# Mutating a nanobody against SdhE

The target is the FAD assembly factor SdhE from Pseudomonadota.

Target sequence: MTHDDRVKKLRFRAWRRGFRELDLLMGAFADQHLARLDDQGLDAFEALLGENDQDVYAWIIGQSEPPAPFRTEVFDLIRSFRFFARNALGEQGG

Starting nanobody, numbered sequentially along the chain: QVQLVESGGGLVQPGRSLRLSCAASGYTLSDDWTAWYRQAPGKQRELVASINDGGNTAYADSVKGRFTISRDNGKNTVYLQMNSLKPEDTAVYYCNVPLPGYWGQGTQVTVSS

Co-folded model of the target and the binder:
């Protein structure tokens, strides 16, 4: 599978987790930034897609701390993106 | 070649302030995100603050309200203003461009009596 094909599949998955706020956040992040990640970064993103939606959301908003395997630079980017992406999150929009 | 050079670290008493600088060469900081990370001895490196190409900012909960990230595009430099410093803020502070992953060498901040 090519890097481009992998990115396309991960973008589709990110928009279709079934948790509205998380879909908007991770989907928009994937659309804008996923192609710039190397394979290791894509692995980290994919691992988050495999976790429980409530757990991942709680980590991102700071209600609980992610387990060590999920304390990645990609996770940090997603948390930063939450505050940057006004259209994607809605809750930070003006 | 891209270089990020941090400066402004030092030893200060609790409650005082420091301003860190990250000067870039070979890369235009305003085109992308820039972040400050810190790492205390025996701890994982943690994100402190970030600023995107549009000037929007984000902060770790532990520093929110005390630290301010900013950018001077004319000097190609990103700053971290650190107010009300606590002993828990003691760490090596790193400048980072997350995509594609450039790092500075770090500057030591020590907060102690």
């Amino acid at each position: 599978m090519t890097h481009d094909d992998r990115v396309k599949k991960l973008r589709f998955r990110a928009w279709r987790r079934g948790f509205r706020e998380l879909d908007l956040l991770m989907g928009a992040f994937a659309d804008q930034h996923l192609a710039r990640l190397d394979d290791q970064g894509l692995d980290a993103f994919e691992a988050l897609l495999g976790e429980n939606d409530q757990d991942v959301y709680a980590w991102i908003i700071g209600q609980s701390e992610p387990p060590a395997p999920f304390r990645t630079e990609v996770f940090d980017l997603i948390r930063s993106f939450r505050f940057f992406a006004r259209n994607a999150l809605g809750e930070q929009g003006g | 070649q891209v270089q990020l050079v941090e400066s402004g670290g030092g030893l200060v008493q609790p409650g005082r302030s420091l301003r860190l600088s990250c000067a870039a060469s070979g890369y235009t900081l305003s085109d992308d995100w820039t972040a400050w990370y810190r790492q205390a001895p025996g701890k994982q490196r943690e994100l402190v603050a970030s600023i995107n190409d549009g000037g929007n900012t984000a902060y770790a909960d532990s520093v929110k309200g005390r630290f301010t990230i900013s950018r001077d595009n004319g000097k190609n430099t990103v700053y971290l203003q650190m107010n009300s410093l606590k002993p828990e803020d003691t760490a090596v502070y790193y400048c980072n461009v997350p995509l594609p992953g450039y790092w500075g060498q770090g500057t030591q901040v020590t907060v102690s009596s």

Every structure and binding outcome here comes from prediction, and nothing has been measured.

1. What happens when the nanobody's tryptophan 33 and asparagine 56 both change to leucine? Trp33, in CDR1, lies against the target's His33, Leu77, Phe81 and Phe84, while Asn56, in CDR2, touches Phe84. Result: a large predicted loss, so the starting design remains the running best. No reliable binding position emerges. Leucine probably cannot span the surface that tryptophan covers, though either mutation could be responsible.

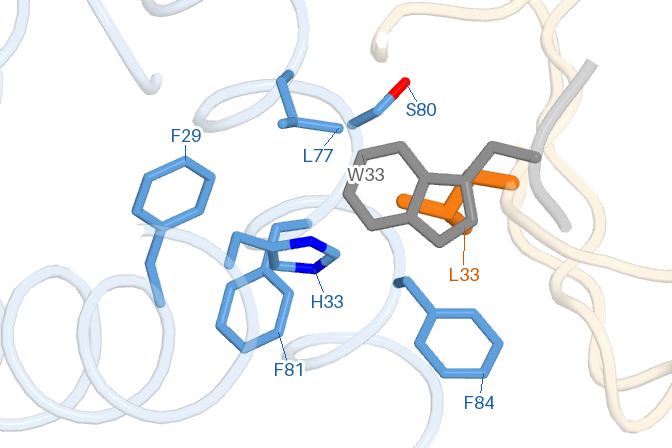
Tryptophan 33 to leucine near the target's His33, Leu77, Phe81 and Phe84, with the old side chain gray, the new one orange and target residues blue. The close-ups each come from a single predicted structure, whose polar contacts are dashed; only those that persist from model to model count as bonds in the text.

2. How does the nanobody fare with serine 50 to leucine and leucine 99 to tyrosine? Ser50, in CDR2, hydrogen bonds to the target's Ser80. Leu99, in CDR3, nestles among the target's His33, Arg36, Leu37 and Leu77, and makes a backbone hydrogen bond to Arg36. Result: the modelled interface deteriorates sharply, and both mutations are dropped. The placement becomes uncertain. Both replacements are larger, so crowding is a plausible cause.

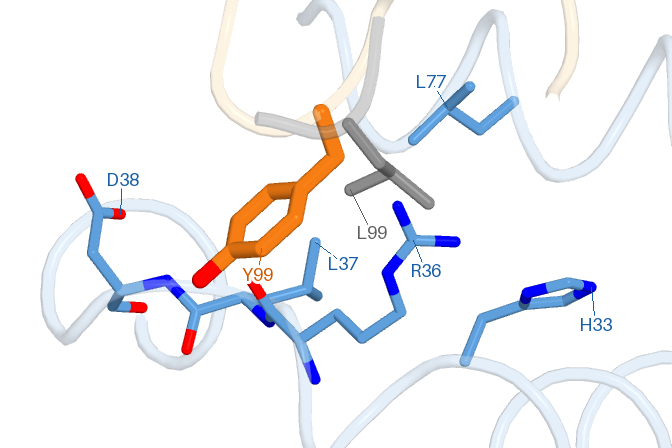
Leucine 99 to tyrosine, overlaid on the earlier pose, near the target's His33, Arg36, Leu37 and Leu77.

3. What about alanine 58 to glycine with proline 98 to threonine? Ala58, in CDR2, touches the target's Ser80 and Phe83, and Pro98, in CDR3, rests against its Leu77. Result: this design comes out far behind in the prediction and is set aside. It has no dependable docking arrangement. Both mutations remove nonpolar surface and free the backbone, which may loosen the binding loops.

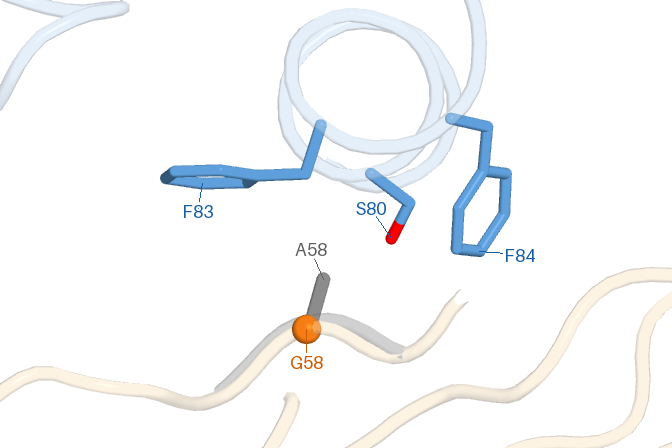
Alanine 58 to glycine, overlaid on the earlier pose, beside the target's Ser80, Phe83 and Phe84.

4. What comes of asparagine 56 to aspartate and alanine 58 to proline? Between them, these nanobody residues contact the target's Ser80, Phe83 and Phe84. Result: the modelled interaction gets much weaker, and the starting design stays. The prediction cannot settle on a complex. A charge may sit poorly against phenylalanine, or proline may distort the backbone.

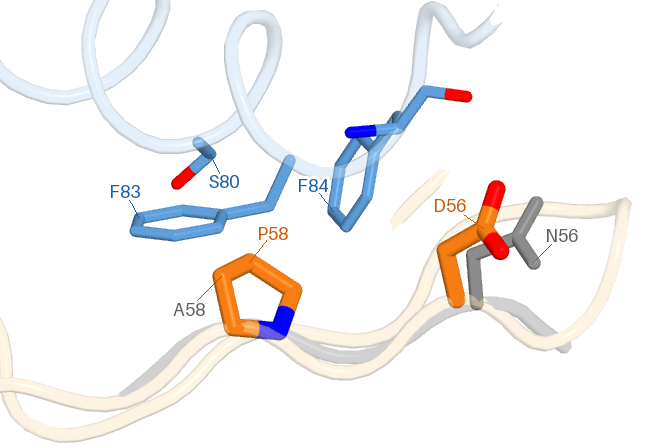
Asparagine 56 to aspartate and alanine 58 to proline, overlaid on the earlier pose, by the target's Ser80, Phe83 and Phe84.

5. What do aspartate 32 to asparagine and isoleucine 51 to arginine do? The nanobody's Asp32, in CDR1, forms a salt bridge with the target's Arg36, while Ile51, in CDR2, only grazes Phe84. Result: a steep predicted loss, and neither is kept. The nanobody's position is again unresolved. Asparagine lacks the charge for a salt bridge, but arginine could also upset the fold, since this isoleucine usually faces inward in nanobodies.

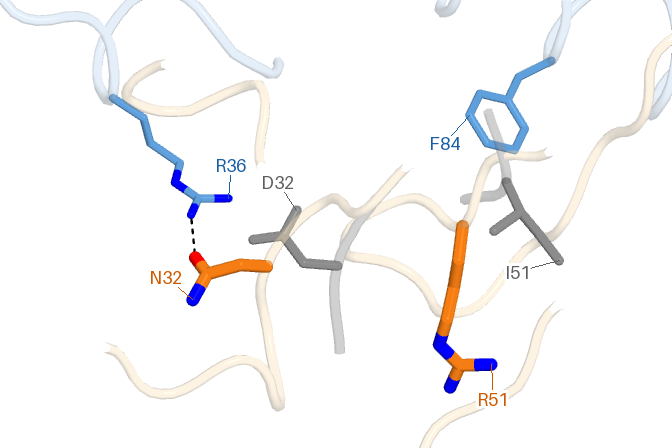
Aspartate 32 to asparagine and isoleucine 51 to arginine, with the target's Arg36 and Phe84.

6. How do serine 50 to valine and alanine 58 to phenylalanine play out? The nanobody's Ser50 hydrogen bonds to the target's Ser80, and Ala58 meets Ser80 and Phe83. Result: the modelled interface improves, making this design the running best. Val50 trades the hydrogen bond for contact with the target's Phe84, and Phe58 covers Ser80, Phe83 and Phe84. The nanobody's framework residue Tyr37 also gains contact with the target's Glu73. Burying the two target rings under nonpolar side chains likely helps, though the credit belongs to the pair.

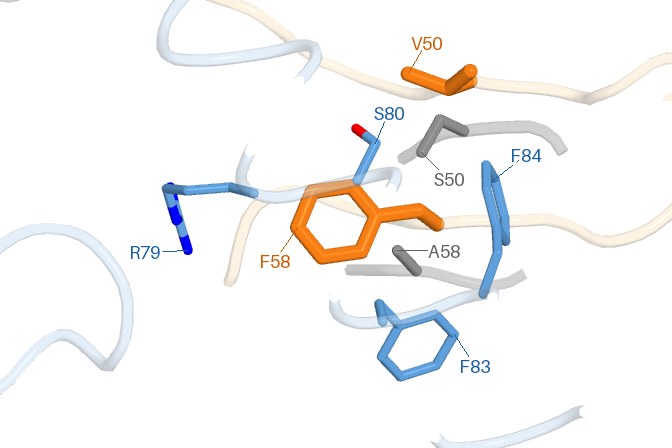
Serine 50 to valine and alanine 58 to phenylalanine, facing the target's Arg79, Ser80, Phe83 and Phe84.

7. What follows from asparagine 52 to lysine and phenylalanine 58 to methionine? Both CDR2 residues touch the target's Phe84, and Phe58 also covers Ser80 and Phe83. Result: the design falls far behind in the prediction, leaving design 6 in place. No trustworthy complex appears. Lysine brings a long, charged chain to an aromatic patch, and methionine is more flexible than the ring it replaces. Either might disrupt the fit.

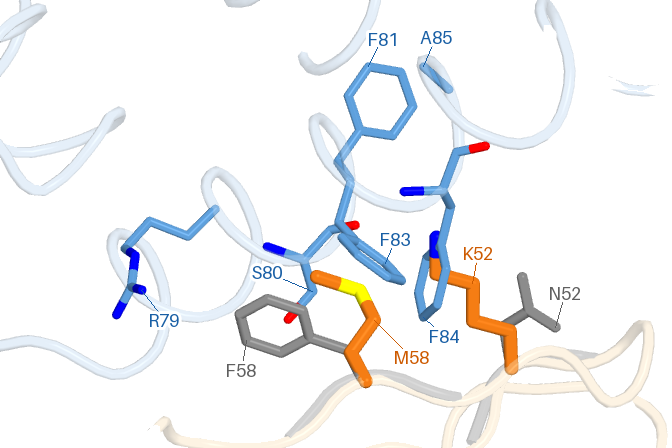
Asparagine 52 to lysine and phenylalanine 58 to methionine, overlaid on the earlier pose, near the target's Ser80, Phe83 and Phe84.

8. What is the effect of threonine 57 to serine with phenylalanine 58 to tyrosine? The nanobody's Thr57 just brushes the target's Phe83 and Phe84, while Phe58 lies against both and Ser80. Result: the modelled interface is essentially unchanged, so design 6 stays. Ser57 remains peripheral, and Tyr58 keeps the same partners. The ring seems to matter more than the added hydroxyl.

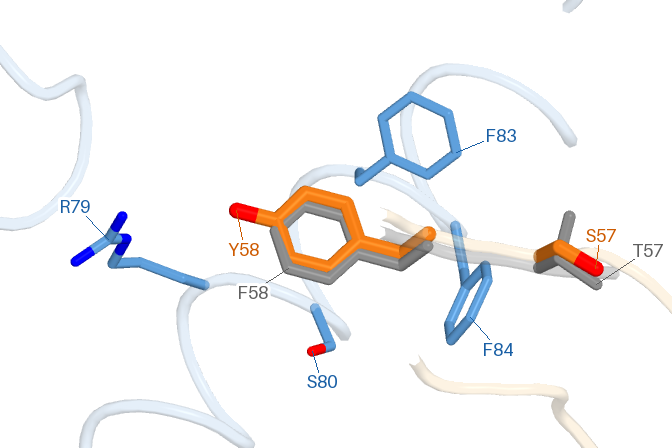
Threonine 57 to serine and phenylalanine 58 to tyrosine, beside the target's Ser80, Phe83 and Phe84.

9. And if phenylalanine 58 to tyrosine is paired with aspartate 32 to serine? The nanobody's Phe58 covers the target's Ser80, Phe83 and Phe84, and Asp32 holds the salt bridge to Arg36. Result: the prediction is about level, and design 6 remains the running best. Tyr58 preserves the ring's contacts, while Ser32 hardly reaches Arg36. The salt bridge looks dispensable here, which shifts suspicion in design 5 toward the arginine at 51.

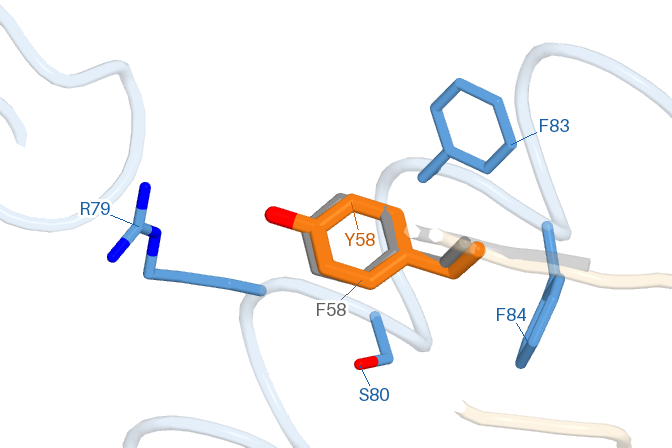
Phenylalanine 58 to tyrosine, with the target's Arg79, Ser80, Phe83 and Phe84.

10. Where do asparagine 52 to leucine and proline 100 to glycine lead? The nanobody's Asn52 sits against the target's Phe84, and Pro100, in CDR3, skims Arg36. Result: the modelled interaction weakens greatly, and both are discarded. The docking is too uncertain to read. Leucine ought to suit a phenylalanine neighbour, but asparagine's polar group may help shape CDR2. Glycine could also make CDR3 too mobile.

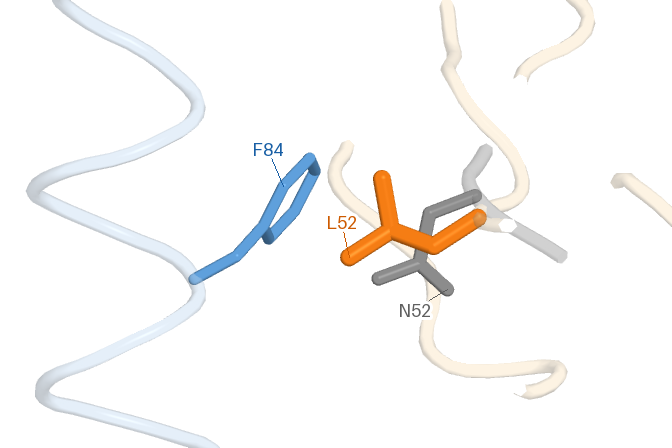
Asparagine 52 to leucine, next to the target's Phe84.

11. How does the interface respond to asparagine 56 to lysine and phenylalanine 58 to proline? Both nanobody residues contact the target's Phe84, with Phe58 extending over Ser80 and Phe83. Result: a heavy predicted loss, so design 6 carries on. No convincing bound arrangement remains. As in design 4, a charge at 56 accompanies proline at 58, and their effects cannot be separated. This time an aromatic ring is lost too.

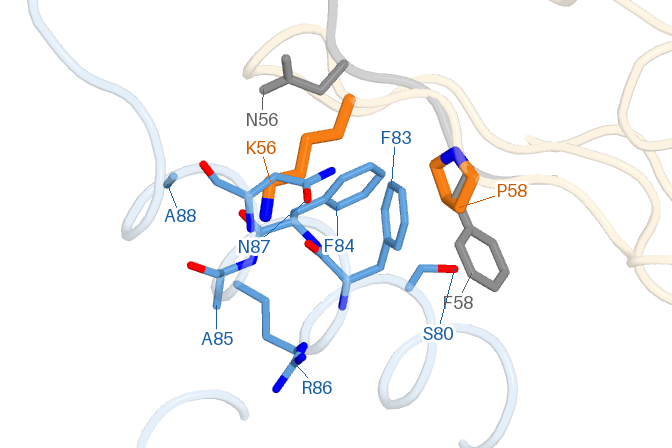
Asparagine 56 to lysine and phenylalanine 58 to proline, overlaid on the earlier pose, near the target's Phe83, Phe84 and Asn87.

12. What if threonine 34 and leucine 99 both change to isoleucine? The nanobody's Thr34, in CDR1, has no consistent target contact, while Leu99 touches the target's His33, Arg36, Leu37 and Leu77. Result: the modelled interface deteriorates, and the design is not kept. Ile34 still has no steady partner, and Ile99 loses the target's Leu37. The nanobody's Pro100 gains contact with Arg36, but its Phe58 loses Ser80. These changes at separate sites suggest a small shift in how the nanobody sits.

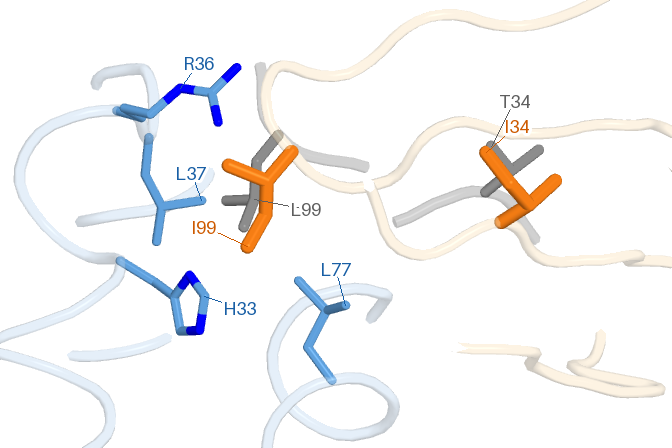
Threonine 34 to isoleucine and leucine 99 to isoleucine, with the target's His33, Arg36, Leu37 and Leu77.

13. How does leucine 99 to isoleucine fare alongside phenylalanine 58 to leucine? The nanobody's Leu99 meets the target's His33, Arg36, Leu37 and Leu77, and Phe58 meets Ser80, Phe83 and Phe84. Result: no clear predicted change, so design 6 holds. Leu58 keeps all the ring's partners. Ile99 loses Leu37 but makes a backbone hydrogen bond to Arg36, and the nanobody's Arg45 loses its salt bridge to the target's Glu73. Position 58 apparently need not be aromatic, and the mutation at 34 becomes the likelier problem in design 12.

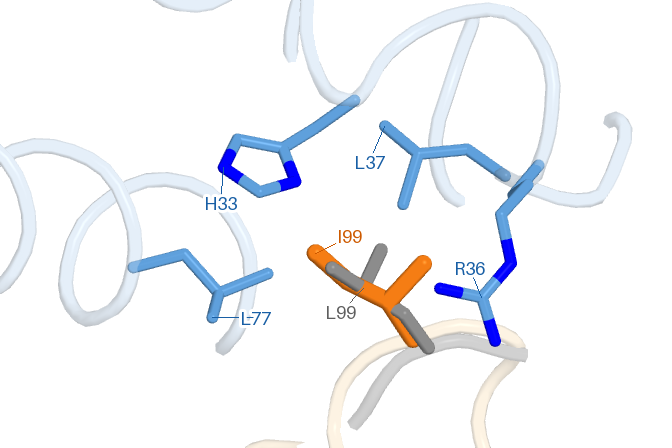
Leucine 99 to isoleucine, among the target's His33, Arg36, Leu37 and Leu77.

14. What does phenylalanine 58 to tyrosine do together with proline 100 to serine? The nanobody's Phe58 lies over the target's Ser80, Phe83 and Phe84, and Pro100 has only marginal contact with Arg36. Result: this design comes out ahead in the prediction and becomes the running best. Ser100 hydrogen bonds to Arg36, and Tyr58 keeps the ring's partners. The nanobody's Tyr37 loses its packing against the target's Asp76, and its Leu99 loses Leu37. Since Tyr58 appeared in two designs that changed little, the new hydrogen bond is the likelier source of the gain.

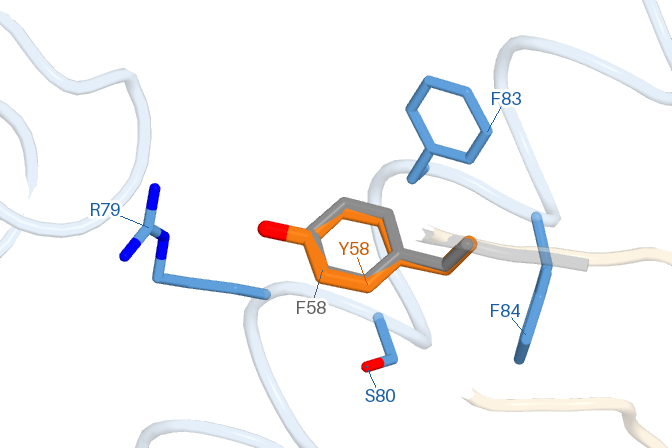
Phenylalanine 58 to tyrosine, against the target's Arg79, Ser80, Phe83 and Phe84.

15. What happens with valine 50 to serine and asparagine 52 to leucine? Both nanobody residues rest against the target's Phe84. Result: the modelled interaction gets far weaker, and design 14 stays. The nanobody has no well-defined position. Ser50 allowed a defined complex in the starting design, whereas Leu52 also featured in design 10, so the leucine is the stronger suspect.

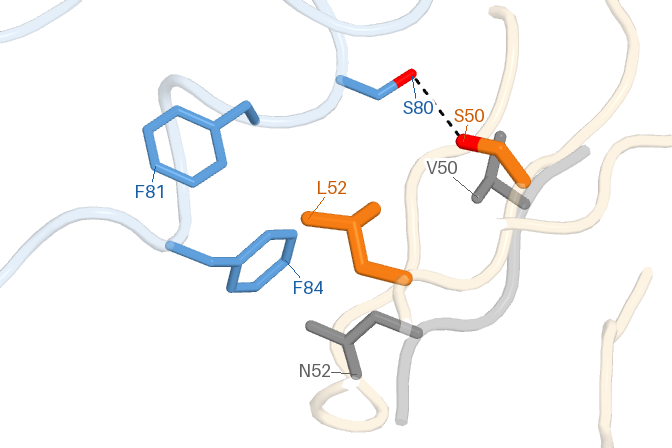
Valine 50 to serine and asparagine 52 to leucine, near the target's Ser80, Phe81 and Phe84.

16. What about tyrosine 58 to alanine with leucine 99 to isoleucine? The nanobody's Tyr58 covers the target's Ser80, Phe83 and Phe84, and Leu99 touches His33, Arg36 and Leu77. Result: a large predicted loss, and neither mutation is retained. Ala58 loses Ser80, while Ile99 keeps the same partners. The nanobody's Tyr37 regains packing against the target's Asp76, but its Ser100 loses the hydrogen bond to Arg36. With Ile99 tolerated in design 13, reduced bulk at 58 is a likely cause, perhaps along with that lost bond.

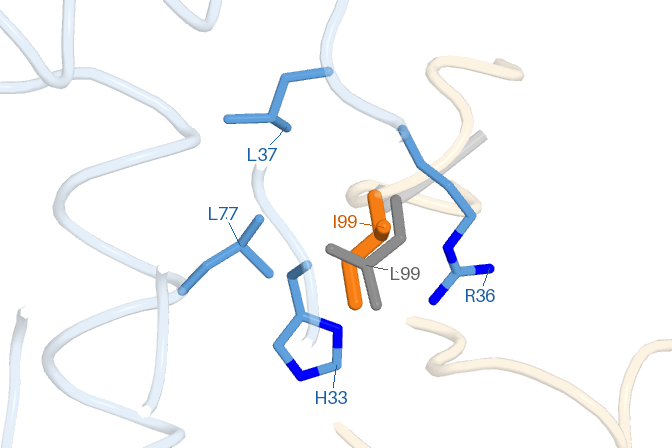
Leucine 99 to isoleucine, beside the target's His33, Arg36, Leu37 and Leu77.

17. How do asparagine 52 to phenylalanine and asparagine 56 to tyrosine turn out? Both nanobody asparagines touch the target's Phe84. Result: the modelled interface deteriorates badly, leaving design 14 as the running best. No reliable complex is predicted. Two added rings may overcrowd the space around Phe84, or CDR2 may depend on Asn52 for its shape.

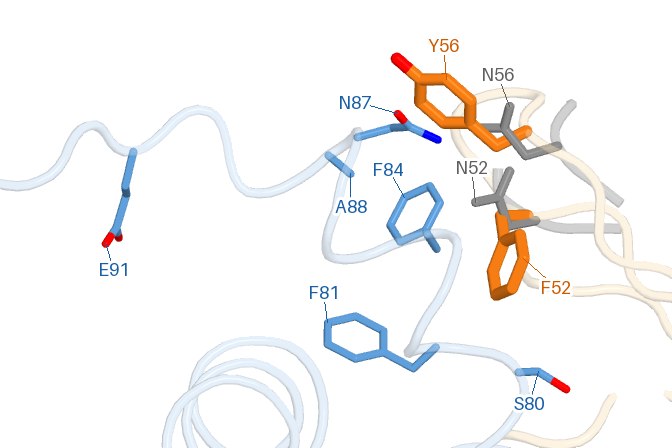
Asparagine 52 to phenylalanine and asparagine 56 to tyrosine, near the target's Phe81, Phe84, Asn87 and Ala88.

18. What comes of asparagine 56 to methionine and tyrosine 58 to phenylalanine? The nanobody's Asn56 contacts the target's Phe84, while Tyr58 covers Ser80, Phe83 and Phe84. Result: a predicted gain, and this design takes over as the running best. Met56 reaches past Phe84 to the target's Asn87 and Ala88, and Phe58 adds Arg79. The nanobody's Tyr37 again lies against the target's Asp76. Methionine's flexible, nonpolar chain can probably follow the helix surface. It is the likelier contributor, since the two rings at 58 looked interchangeable earlier, though it is not tested alone.

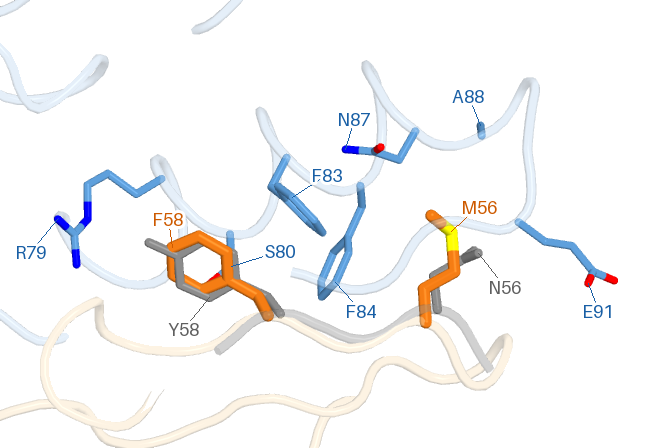
Asparagine 56 to methionine and tyrosine 58 to phenylalanine, along the target's Arg79, Ser80, Phe83, Phe84, Asn87 and Ala88.

Design 18 is the best overall, with a confidently modelled interface that comes out far ahead of the start. It carries serine 50 to valine, asparagine 56 to methionine, alanine 58 to phenylalanine and proline 100 to serine.

Final sequence: QVQLVESGGGLVQPGRSLRLSCAASGYTLSDDWTAWYRQAPGKQRELVAVINDGGMTFYADSVKGRFTISRDNGKNTVYLQMNSLKPEDTAVYYCNVPLSGYWGQGTQVTVSS

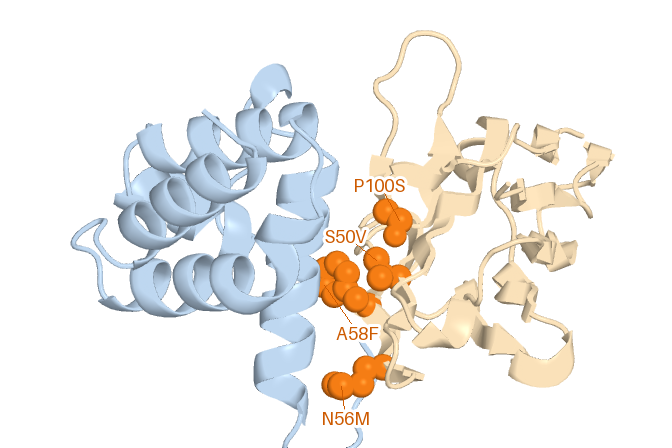
The final complex, with the target pale blue, the nanobody pale orange and side chains that differ from the start as orange spheres.

So what does SdhE want from a binder? The predictions favor nonpolar cover for its helical face from Leu77 to Ala88, especially Phe84. On the nanobody, that means the broad ring of Trp33, a compact valine at 50, a flexible methionine at 56, and phenylalanine, tyrosine or leucine at 58. Pro98 and Leu99 add cover at the target's Leu77, with isoleucine a tolerable substitute at 99 in one pairing.

Around that core, the predictions favor polar partners. The target's Arg36 hydrogen bonds to the nanobody's Ser100 and Tyr27, and forms a seemingly optional salt bridge with Asp32. In the nanobody's framework, Tyr37 hydrogen bonds to the target's Asp76, Arg45 pairs with Glu73, and Gln44 bonds to the backbone of Arg71.

The predictions also favor keeping the nanobody's Asn52, since every design that replaces it loses a defined complex. They argue against charges at 51 or 56, against glycine, alanine or proline at 58, and against adding rings at both 52 and 56. All these mutations were tried in pairs, so each individual warning remains an inference.